The binder covers a stretch of the target where an exposed strand runs beside a helix, with hydrophobic side chains in the middle and acidic ones around the rim. The target is a DUF1902 domain-containing protein from Enterobacterales, possibly a single domain of it, and the binder is a nanobody. Every structure and outcome described here is a computational prediction, not a measurement.

Target sequence: MGVVITRIEAFVVNVIHDDMWIAECDELGLVTEAKTYDELTEKVWEIAPELYEINGLGDHSEVFRLKFVQEQSSDSRVAL

Starting nanobody: EVQLVESGGGLVQAGGSLRLSCVASGISISNDRLAWYRQPPGNERDWVATILGDKTALADSVKGRFTVSRDNAKNTLYLQMNSLEPEDTATYYCWDGNNKIWGQGTLVTVSS

Backbone model:
């Protein structure tokens, strides 16, 4: 997967749940938050294409990928 | 210390205009990814606009009504808000994506 092919369009979106769901992607300069995980992913996908273009990474004819990454520990659970 | 300070918020009638300012101190913002976010009462913070170099991006809900700009000589980010609607009521925050710093916010209330 990421080991075989490295594409600039595959950006890591870090997901944190702290009172609400928060997404951060440093490569795109993206920060957003939502009450639910589903709303969060919708907001990320509304924003990310605009930031992809304004950062000079490509244009709208290109396909880019996002990796949503969240860590959870055994002593705390986060409802999706 | 390093700060972003917003100003220009207030009470305005629907259809009106406001210009928000975000003055940076302790850092230069001239090459940074800068953004405006807003938090409606009782809701999460939503993305409004981003500026990087000469390029800008705006949320669909504000396209055609809001404009983001900056003045590097004054180390200031602006948000020009026109044709304001009650749903634009929120606390507006500026954000520097390079330094990961938020301003403290300025309240905009749009009355019908």
């Amino acid at each position: 997967m990421g080991v075989v092919i490295t594409r600039i369009e595959a950006f890591v979106v870090n997901v944190i749940h702290d009172d609400m769901w928060i997404a951060e992607c440093d490569e795109l300069g993206l920060v957003t938050e939502a009450k639910t995980y589903d709303e969060l992913t919708e907001k990320v996908w509304e924003i990310a294409p605009e930031l992809y273009e304004i950062n000079g990474l490509g244009d709208h004819s290109e396909v880019f990928r996002l990796k949503f990454v969240q860590e959870q520990s055994s002593d705390s659970r986060v409802a999706l | 210390e390093v700060q972003l300070v917003e100003s220009g918020g207030g009470l305005v009638q629907a259809g009106g205009s406001l210009r928000l300012s975000c003055v940076a101190s302790g850092i230069s913002i001239s090459n940074d990814r800068l953004a405006w976010y807003r938090q409606p009462p009782g809701n999460e913070r939503d993305w409004v606009a981003t500026i990087l170099g000469d390029k800008t991006a705006l949320a669909d809900s504000v396209k055609g009504r809001f404009t983001v700009s900056r003045d590097n000589a004054k180390n200031t980010l602006y948000l020009q808000m026109n044709s304001l609607e009650p749903e634009d009521t929120a606390t507006y925050y500026c954000w520097d994506g390079n330094n990961k710093i938020w301003g403290q916010g300025t309240l905009v209330t749009v009355s019908s």

Residues are numbered sequentially along each chain, without an antibody numbering scheme. At the start, the binder's Tyr37, Trp95 and Trp102 rest on the target's strand at Val31. Its Trp47 and CDR2 loop lie along the helix spanning target Ile47 to Asn55, and Arg33 of CDR1 reaches toward target Asp26 and Glu27. Each mutant is compared with the parent sequence, meaning the best design up to that point.

## Mutant 1: G53N

G53N, in CDR2, is predicted to be tolerated, ranking about level with the parent sequence. Neither glycine nor asparagine makes a steady contact with the target, so the added amide presumably has little to contribute. Elsewhere, binder Glu44 loses its hydrogen bond to the backbone of target Lys35, at no evident cost. The edit is not kept.

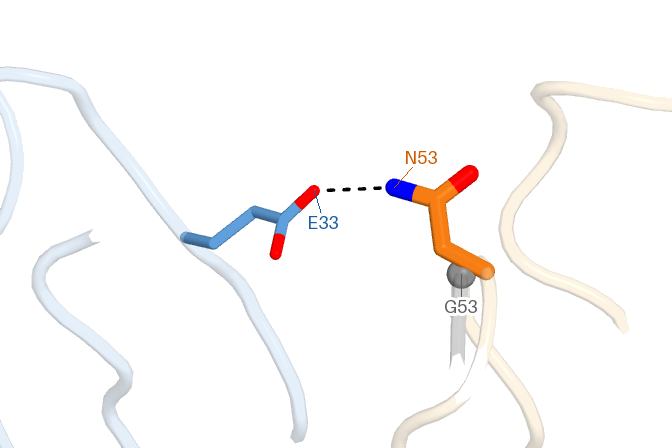
G53N near target Glu33, with the old binder laid onto the new pose; in close-ups the old side chain is gray, the new one orange and target residues blue. Dashes in these pictures mark polar contacts in a single prediction; a bond that most other predictions lack is treated as absent in the text.

## Mutant 2: L52Q and K55F

With L52Q and K55F together in CDR2, predicted affinity falls. In the parent sequence, Leu52 lies against target Ile54 and Asn55, and Lys55 also touches Ile54. The mutant cannot be placed on the target with confidence, so its contacts are unknown. A polar glutamine may suit Ile54 poorly, but the edits cannot be judged separately, and both are dropped.

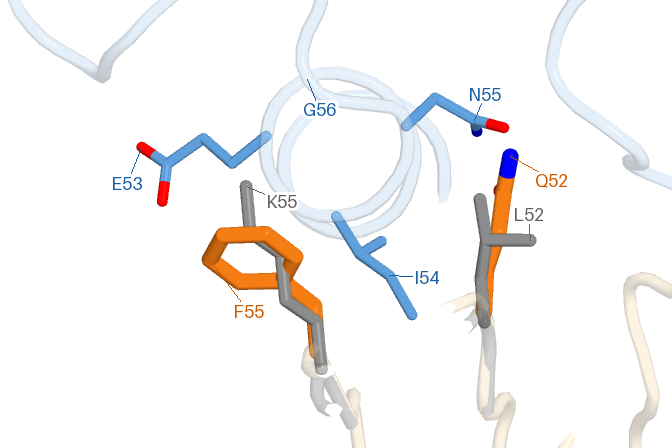
L52Q and K55F laid onto the earlier design's pose, beside target Glu53, Ile54, Asn55 and Gly56.

## Mutant 3: G97S

The CDR3 edit G97S is expected to enhance affinity. Glycine has no lasting contact here, whereas serine just grazes target Gly29; binder Ala57 meanwhile loses touch with target Ile54. So faint a new contact hardly explains the gain, and serine may instead help by restricting the loop's flexibility. This mutant becomes the parent sequence.

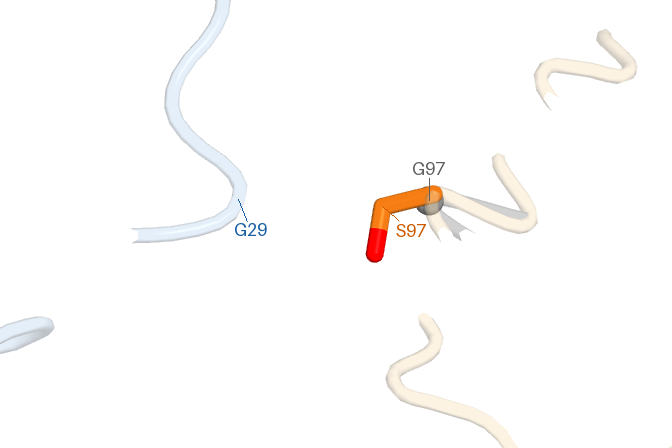
G97S shown with target Gly29.

## Mutant 4: K55R

K55R leaves predicted affinity essentially unchanged. Arginine preserves the contact that this CDR2 lysine makes with target Ile54 and adds a hydrogen bond to that residue's backbone. An exposed hydrogen bond often yields little because it replaces one with water, which may be the case here. Lys55 stays.

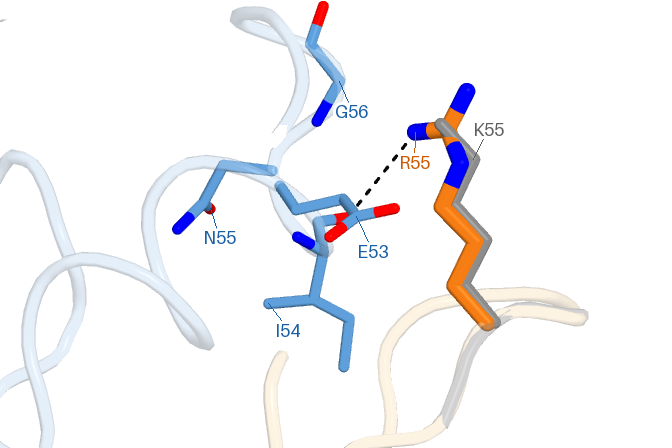
K55R beside target Glu53, Ile54, Asn55 and Gly56.

## Mutant 5: R33S

R33S, in CDR1, ranks lower than the parent sequence. Arg33 donates hydrogen bonds to the backbone of target Asp26 and Glu27, bonds to Asn55, and lies against Gly29 and Asn55. Serine keeps none of these contacts, probably because it is too short, and it also removes a positive charge beside acidic residues. Closer contact between binder Ser97 and target Gly29 does not compensate, and arginine is retained.

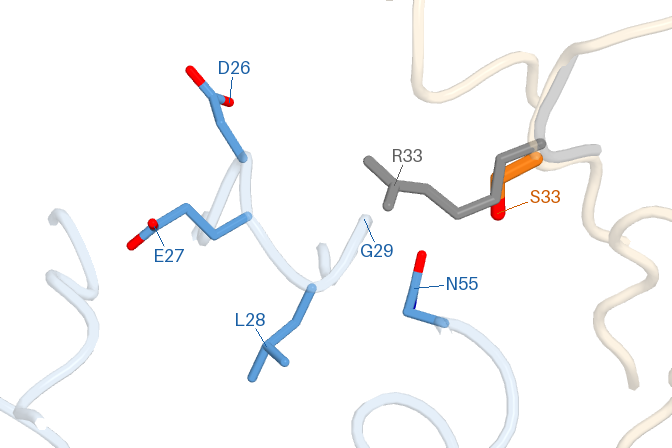
R33S with target Asp26, Glu27, Leu28, Gly29 and Asn55.

## Mutant 6: L52E

L52E is predicted to be damaging. Where leucine sits snugly against target Ile54 and Asn55, glutamate only brushes them, although binder Ala57 regains its contact with Ile54. A carboxylate is a poor partner for an isoleucine, and extra negative charge is probably unwelcome on this acidic surface. The edit is discarded.

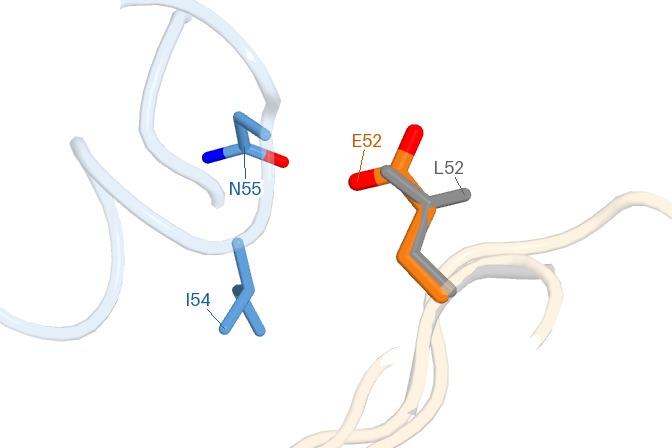
L52E beside target Ile54 and Asn55.

## Mutant 7: T50I

Predicted affinity drops with T50I. Both side chains at this CDR2 position touch target Leu51 and Ile54, so the differences appear elsewhere. Binder Arg33 loses its hydrogen bond to the backbone of target Glu27, while binder Ala57 meets target Glu50 and binder Asp60 no longer sits near that like charge. The larger isoleucine may shift the fit enough to disturb CDR1, despite its hydrophobic surroundings. Thr50 remains.

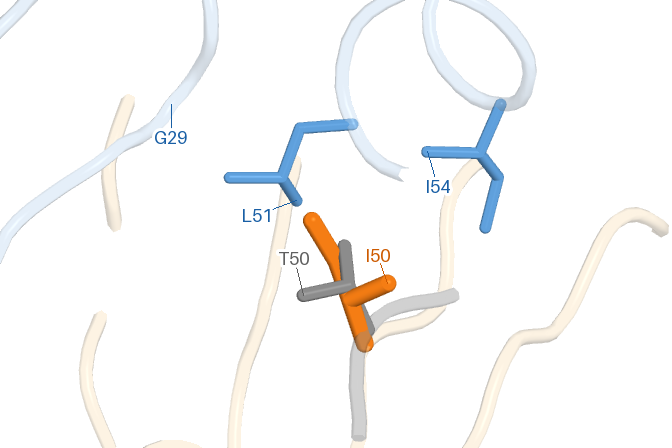
T50I with target Gly29, Leu51 and Ile54.

## Mutant 8: R33Y

R33Y is expected to reduce affinity sharply. Tyrosine keeps the hydrogen bonds to target Asn55 and the Glu27 backbone, still lies against Gly29 and Asn55, and even reaches Leu28. It gives up the bond to the Asp26 backbone, however, and binder Leu52 comes away from target Ile54. The lost charge and the rigid, bulky ring are both plausible causes, and the mutant is set aside.

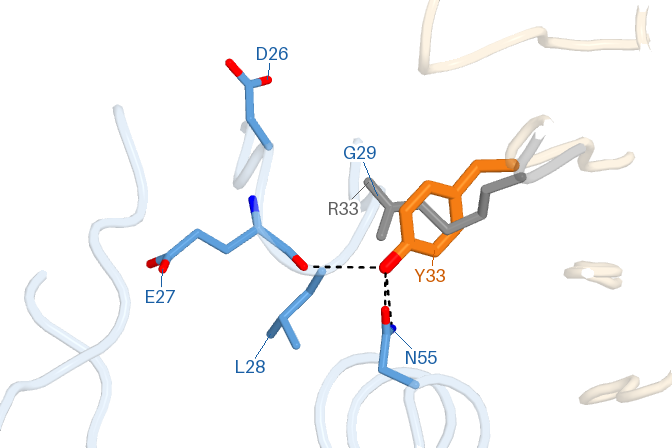
R33Y with target Asp26, Glu27, Leu28, Gly29 and Asn55.

## Mutant 9: W95K

W95K, at the base of CDR3, ranks far lower. Trp95 belongs to the aromatic cluster covering target Val31, and with lysine in its place no reliable binding pose emerges. Exchanging a broad ring for a flexible, charged chain probably breaks up this hydrophobic patch, and might also unsettle the nanobody itself. Tryptophan is kept.

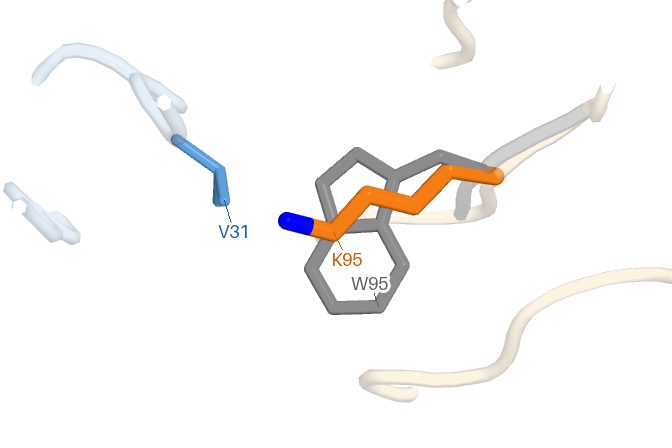
W95K laid onto the earlier design's pose, next to target Val31.

## Mutant 10: L52H and K100H

Combining L52H in CDR2 with K100H in CDR3 is predicted to be severely damaging. The edits replace the leucine that touches target Ile54 and Asn55 and the lysine that forms a salt bridge with target Asp26. Histidine is more polar than leucine and, unlike lysine, mostly uncharged at neutral pH, so either change could hurt. The mutant's pose is too uncertain to interpret, and neither edit goes forward.

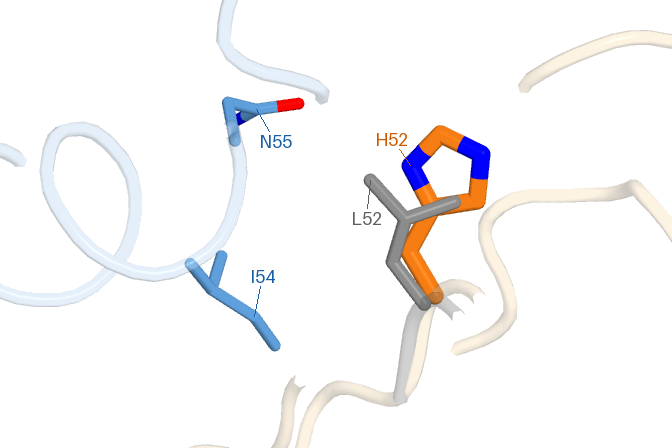
L52H laid onto the earlier design's pose, with target Ile54 and Asn55.

## Mutant 11: T56I

With T56I in CDR2, predicted affinity rises. Threonine and isoleucine both make only glancing contact with target Ile54, so the contacts do not account for the improvement. A more hydrophobic side chain might suit the edge of this patch or help shape the loop. The new parent sequence carries G97S and T56I.

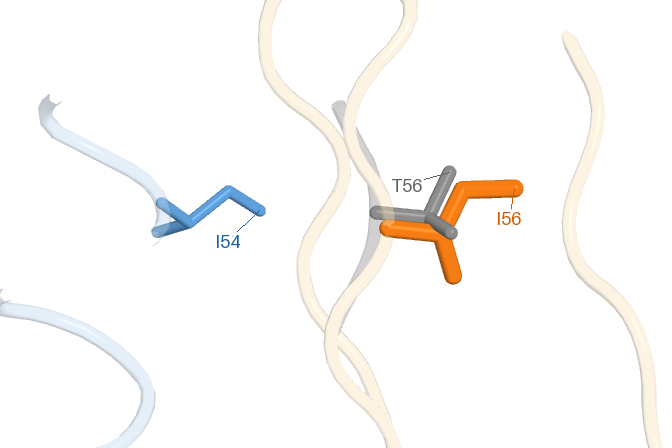
T56I near target Ile54.

## Mutant 12: S97Y

S97Y brings a steep fall in predicted affinity. Serine merely skims target Gly29, whereas tyrosine spreads over Gly29, Leu30 and Val31, and binder Ala57 picks up target Glu50. More contact evidently need not mean a better fit: the ring may crowd the strand or strain CDR3. Ser97 is retained.

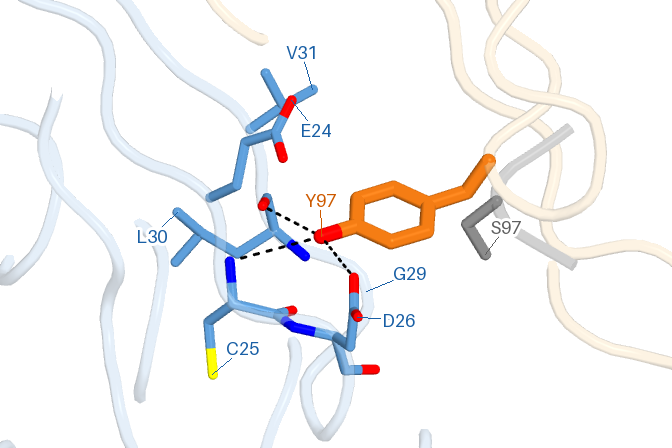
S97Y with target Glu24, Cys25, Asp26, Gly29, Leu30 and Val31.

## Mutant 13: S97Q

S97Q ranks well below the parent sequence, by a large margin. The binder adopts a different pose, in which residue 97 leaves target Gly29 and lightly touches Ile47, Glu50 and Leu51 on the helix. Taken with the tyrosine result, this suggests that the original pose has room for only a small side chain here. The edit is rejected.

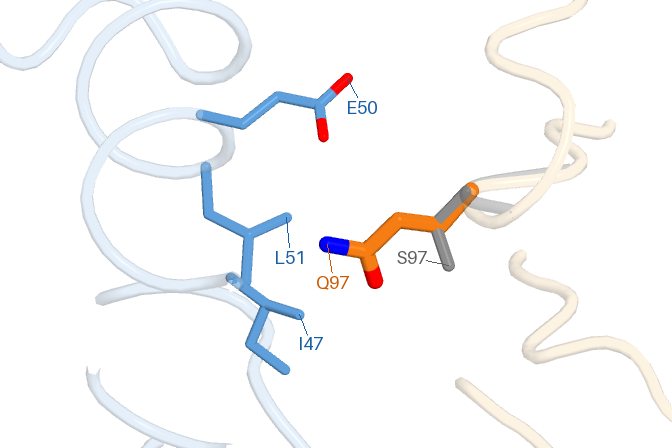
S97Q with target Ile47, Glu50 and Leu51, the old binder laid onto the new pose.

## Mutant 14: R33N

R33N is expected to weaken binding greatly. Arginine's links to target Asp26, Glu27 and Asn55 give way to a complex that cannot be modelled with confidence. Asparagine can donate hydrogen bonds, but like serine it lacks arginine's reach and charge. Why it fares worse than serine did is unclear. The parent sequence is unchanged.

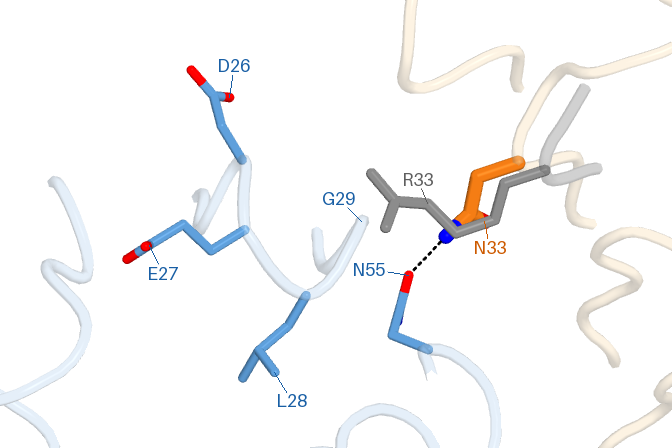
R33N with target Asp26, Glu27, Leu28, Gly29 and Asn55.

## Mutant 15: L52F

L52F ranks about the same as the parent sequence. Phenylalanine holds the contact with target Asn55 but loses leucine's contact with Ile54. Set against the glutamate result, this suggests that nonpolar character matters more here than exact shape. With no gain, the edit is not adopted.

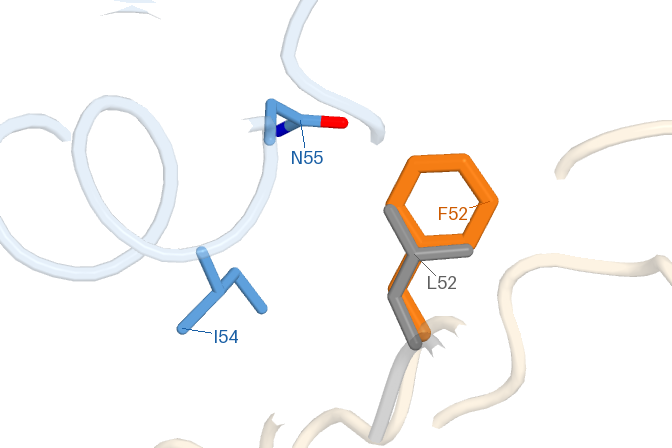
L52F beside target Ile54 and Asn55.

## Mutant 16: I51W

The CDR2 edit I51W lowers predicted affinity. Old and new side chains alike make marginal contact with target Ile54, and binder Trp47 gains a contact with target Leu51, so the interface offers no clear explanation. This position usually points into a nanobody's core, where tryptophan could distort the loop's support. Ile51 stays.

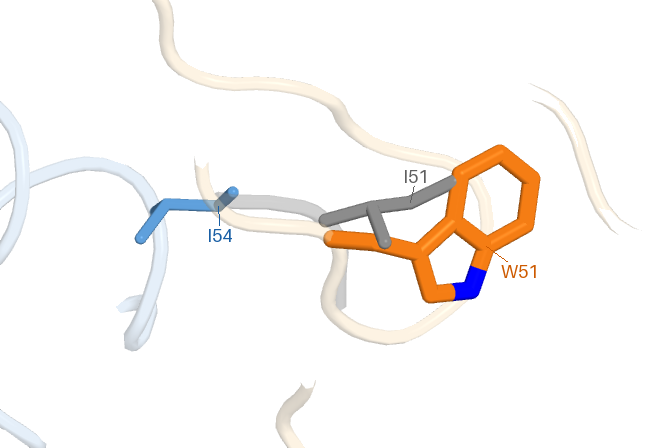
I51W near target Ile54.

## Mutant 17: R33K and L52I

Together, R33K and L52I are predicted to be advantageous. Lysine keeps the positive charge and the hydrogen bonds to target Asn55 and the Glu27 backbone, while giving up the Asp26 backbone bond and the packing against Gly29 and Asn55. Isoleucine covers target Ile54 and Asn55 as leucine does. Elsewhere, binder Ala57 meets target Glu50, and binder Ser97 settles against target Gly29.

Neither edit is tested alone, so the credit is shared, and both are kept. Lysine makes the same hydrogen bonds as tyrosine did, which hints that charge or a slender shape is what counts at position 33.

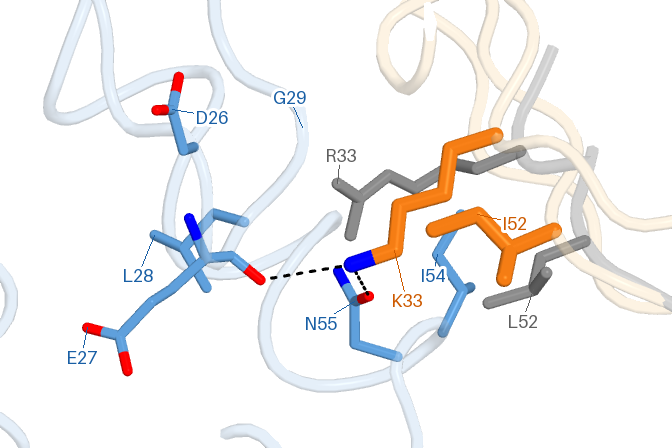
R33K and L52I with target Asp26, Glu27, Leu28, Gly29, Ile54 and Asn55.

## The resulting design

The best design overall carries R33K, L52I, T56I and G97S. It ranks far higher than the starting nanobody, and its interface is modelled with confidence.

Final nanobody: EVQLVESGGGLVQAGGSLRLSCVASGISISNDKLAWYRQPPGNERDWVATIIGDKIALADSVKGRFTVSRDNAKNTLYLQMNSLEPEDTATYYCWDSNNKIWGQGTLVTVSS

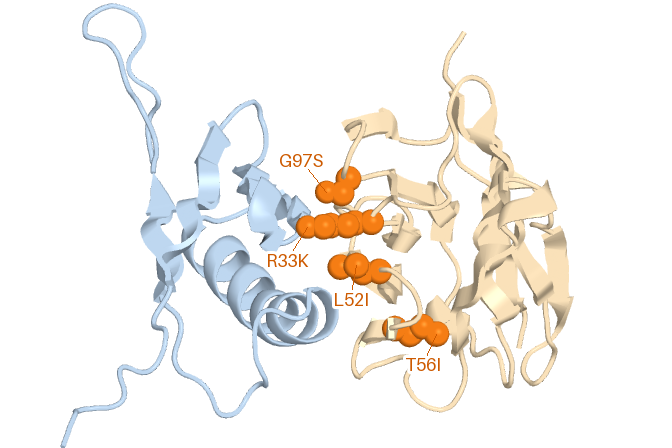
The whole final complex, with the target pale blue, the binder pale orange and side chains that differ from the start as orange spheres.

## What the target asks of a binder

The predictions favor aromatic cover for target Val31, supplied by binder Tyr37, Trp95 and Trp102, of which only Trp95 is tested. Along the target's helix, they favor a nonpolar residue at binder position 52 against Ile54 and Asn55, threonine over isoleucine at 50, and isoleucine over threonine at 56. Binder position 33 does best with a long, positive side chain that reaches target Asn55 and the Glu27 backbone, and position 97 with a small serine beside target Gly29.

Around the rim, binder Lys100 pairs with target Glu24 and Asp26, binder Lys63 with target Glu50, and binder Glu44 and Asp46 with target Lys43. Binder Arg45 makes a backbone hydrogen bond to target Glu33, and Trp47 rests on target Ile47 and Glu50. These contacts are present in the final model, but their individual worth is untested.

The predictions disfavor short or aromatic neutral residues at binder position 33, glutamate at 52, lysine at 95, and added bulk at 50, 51 or 97. They reward charge and size matched to the site more consistently than extra contacts.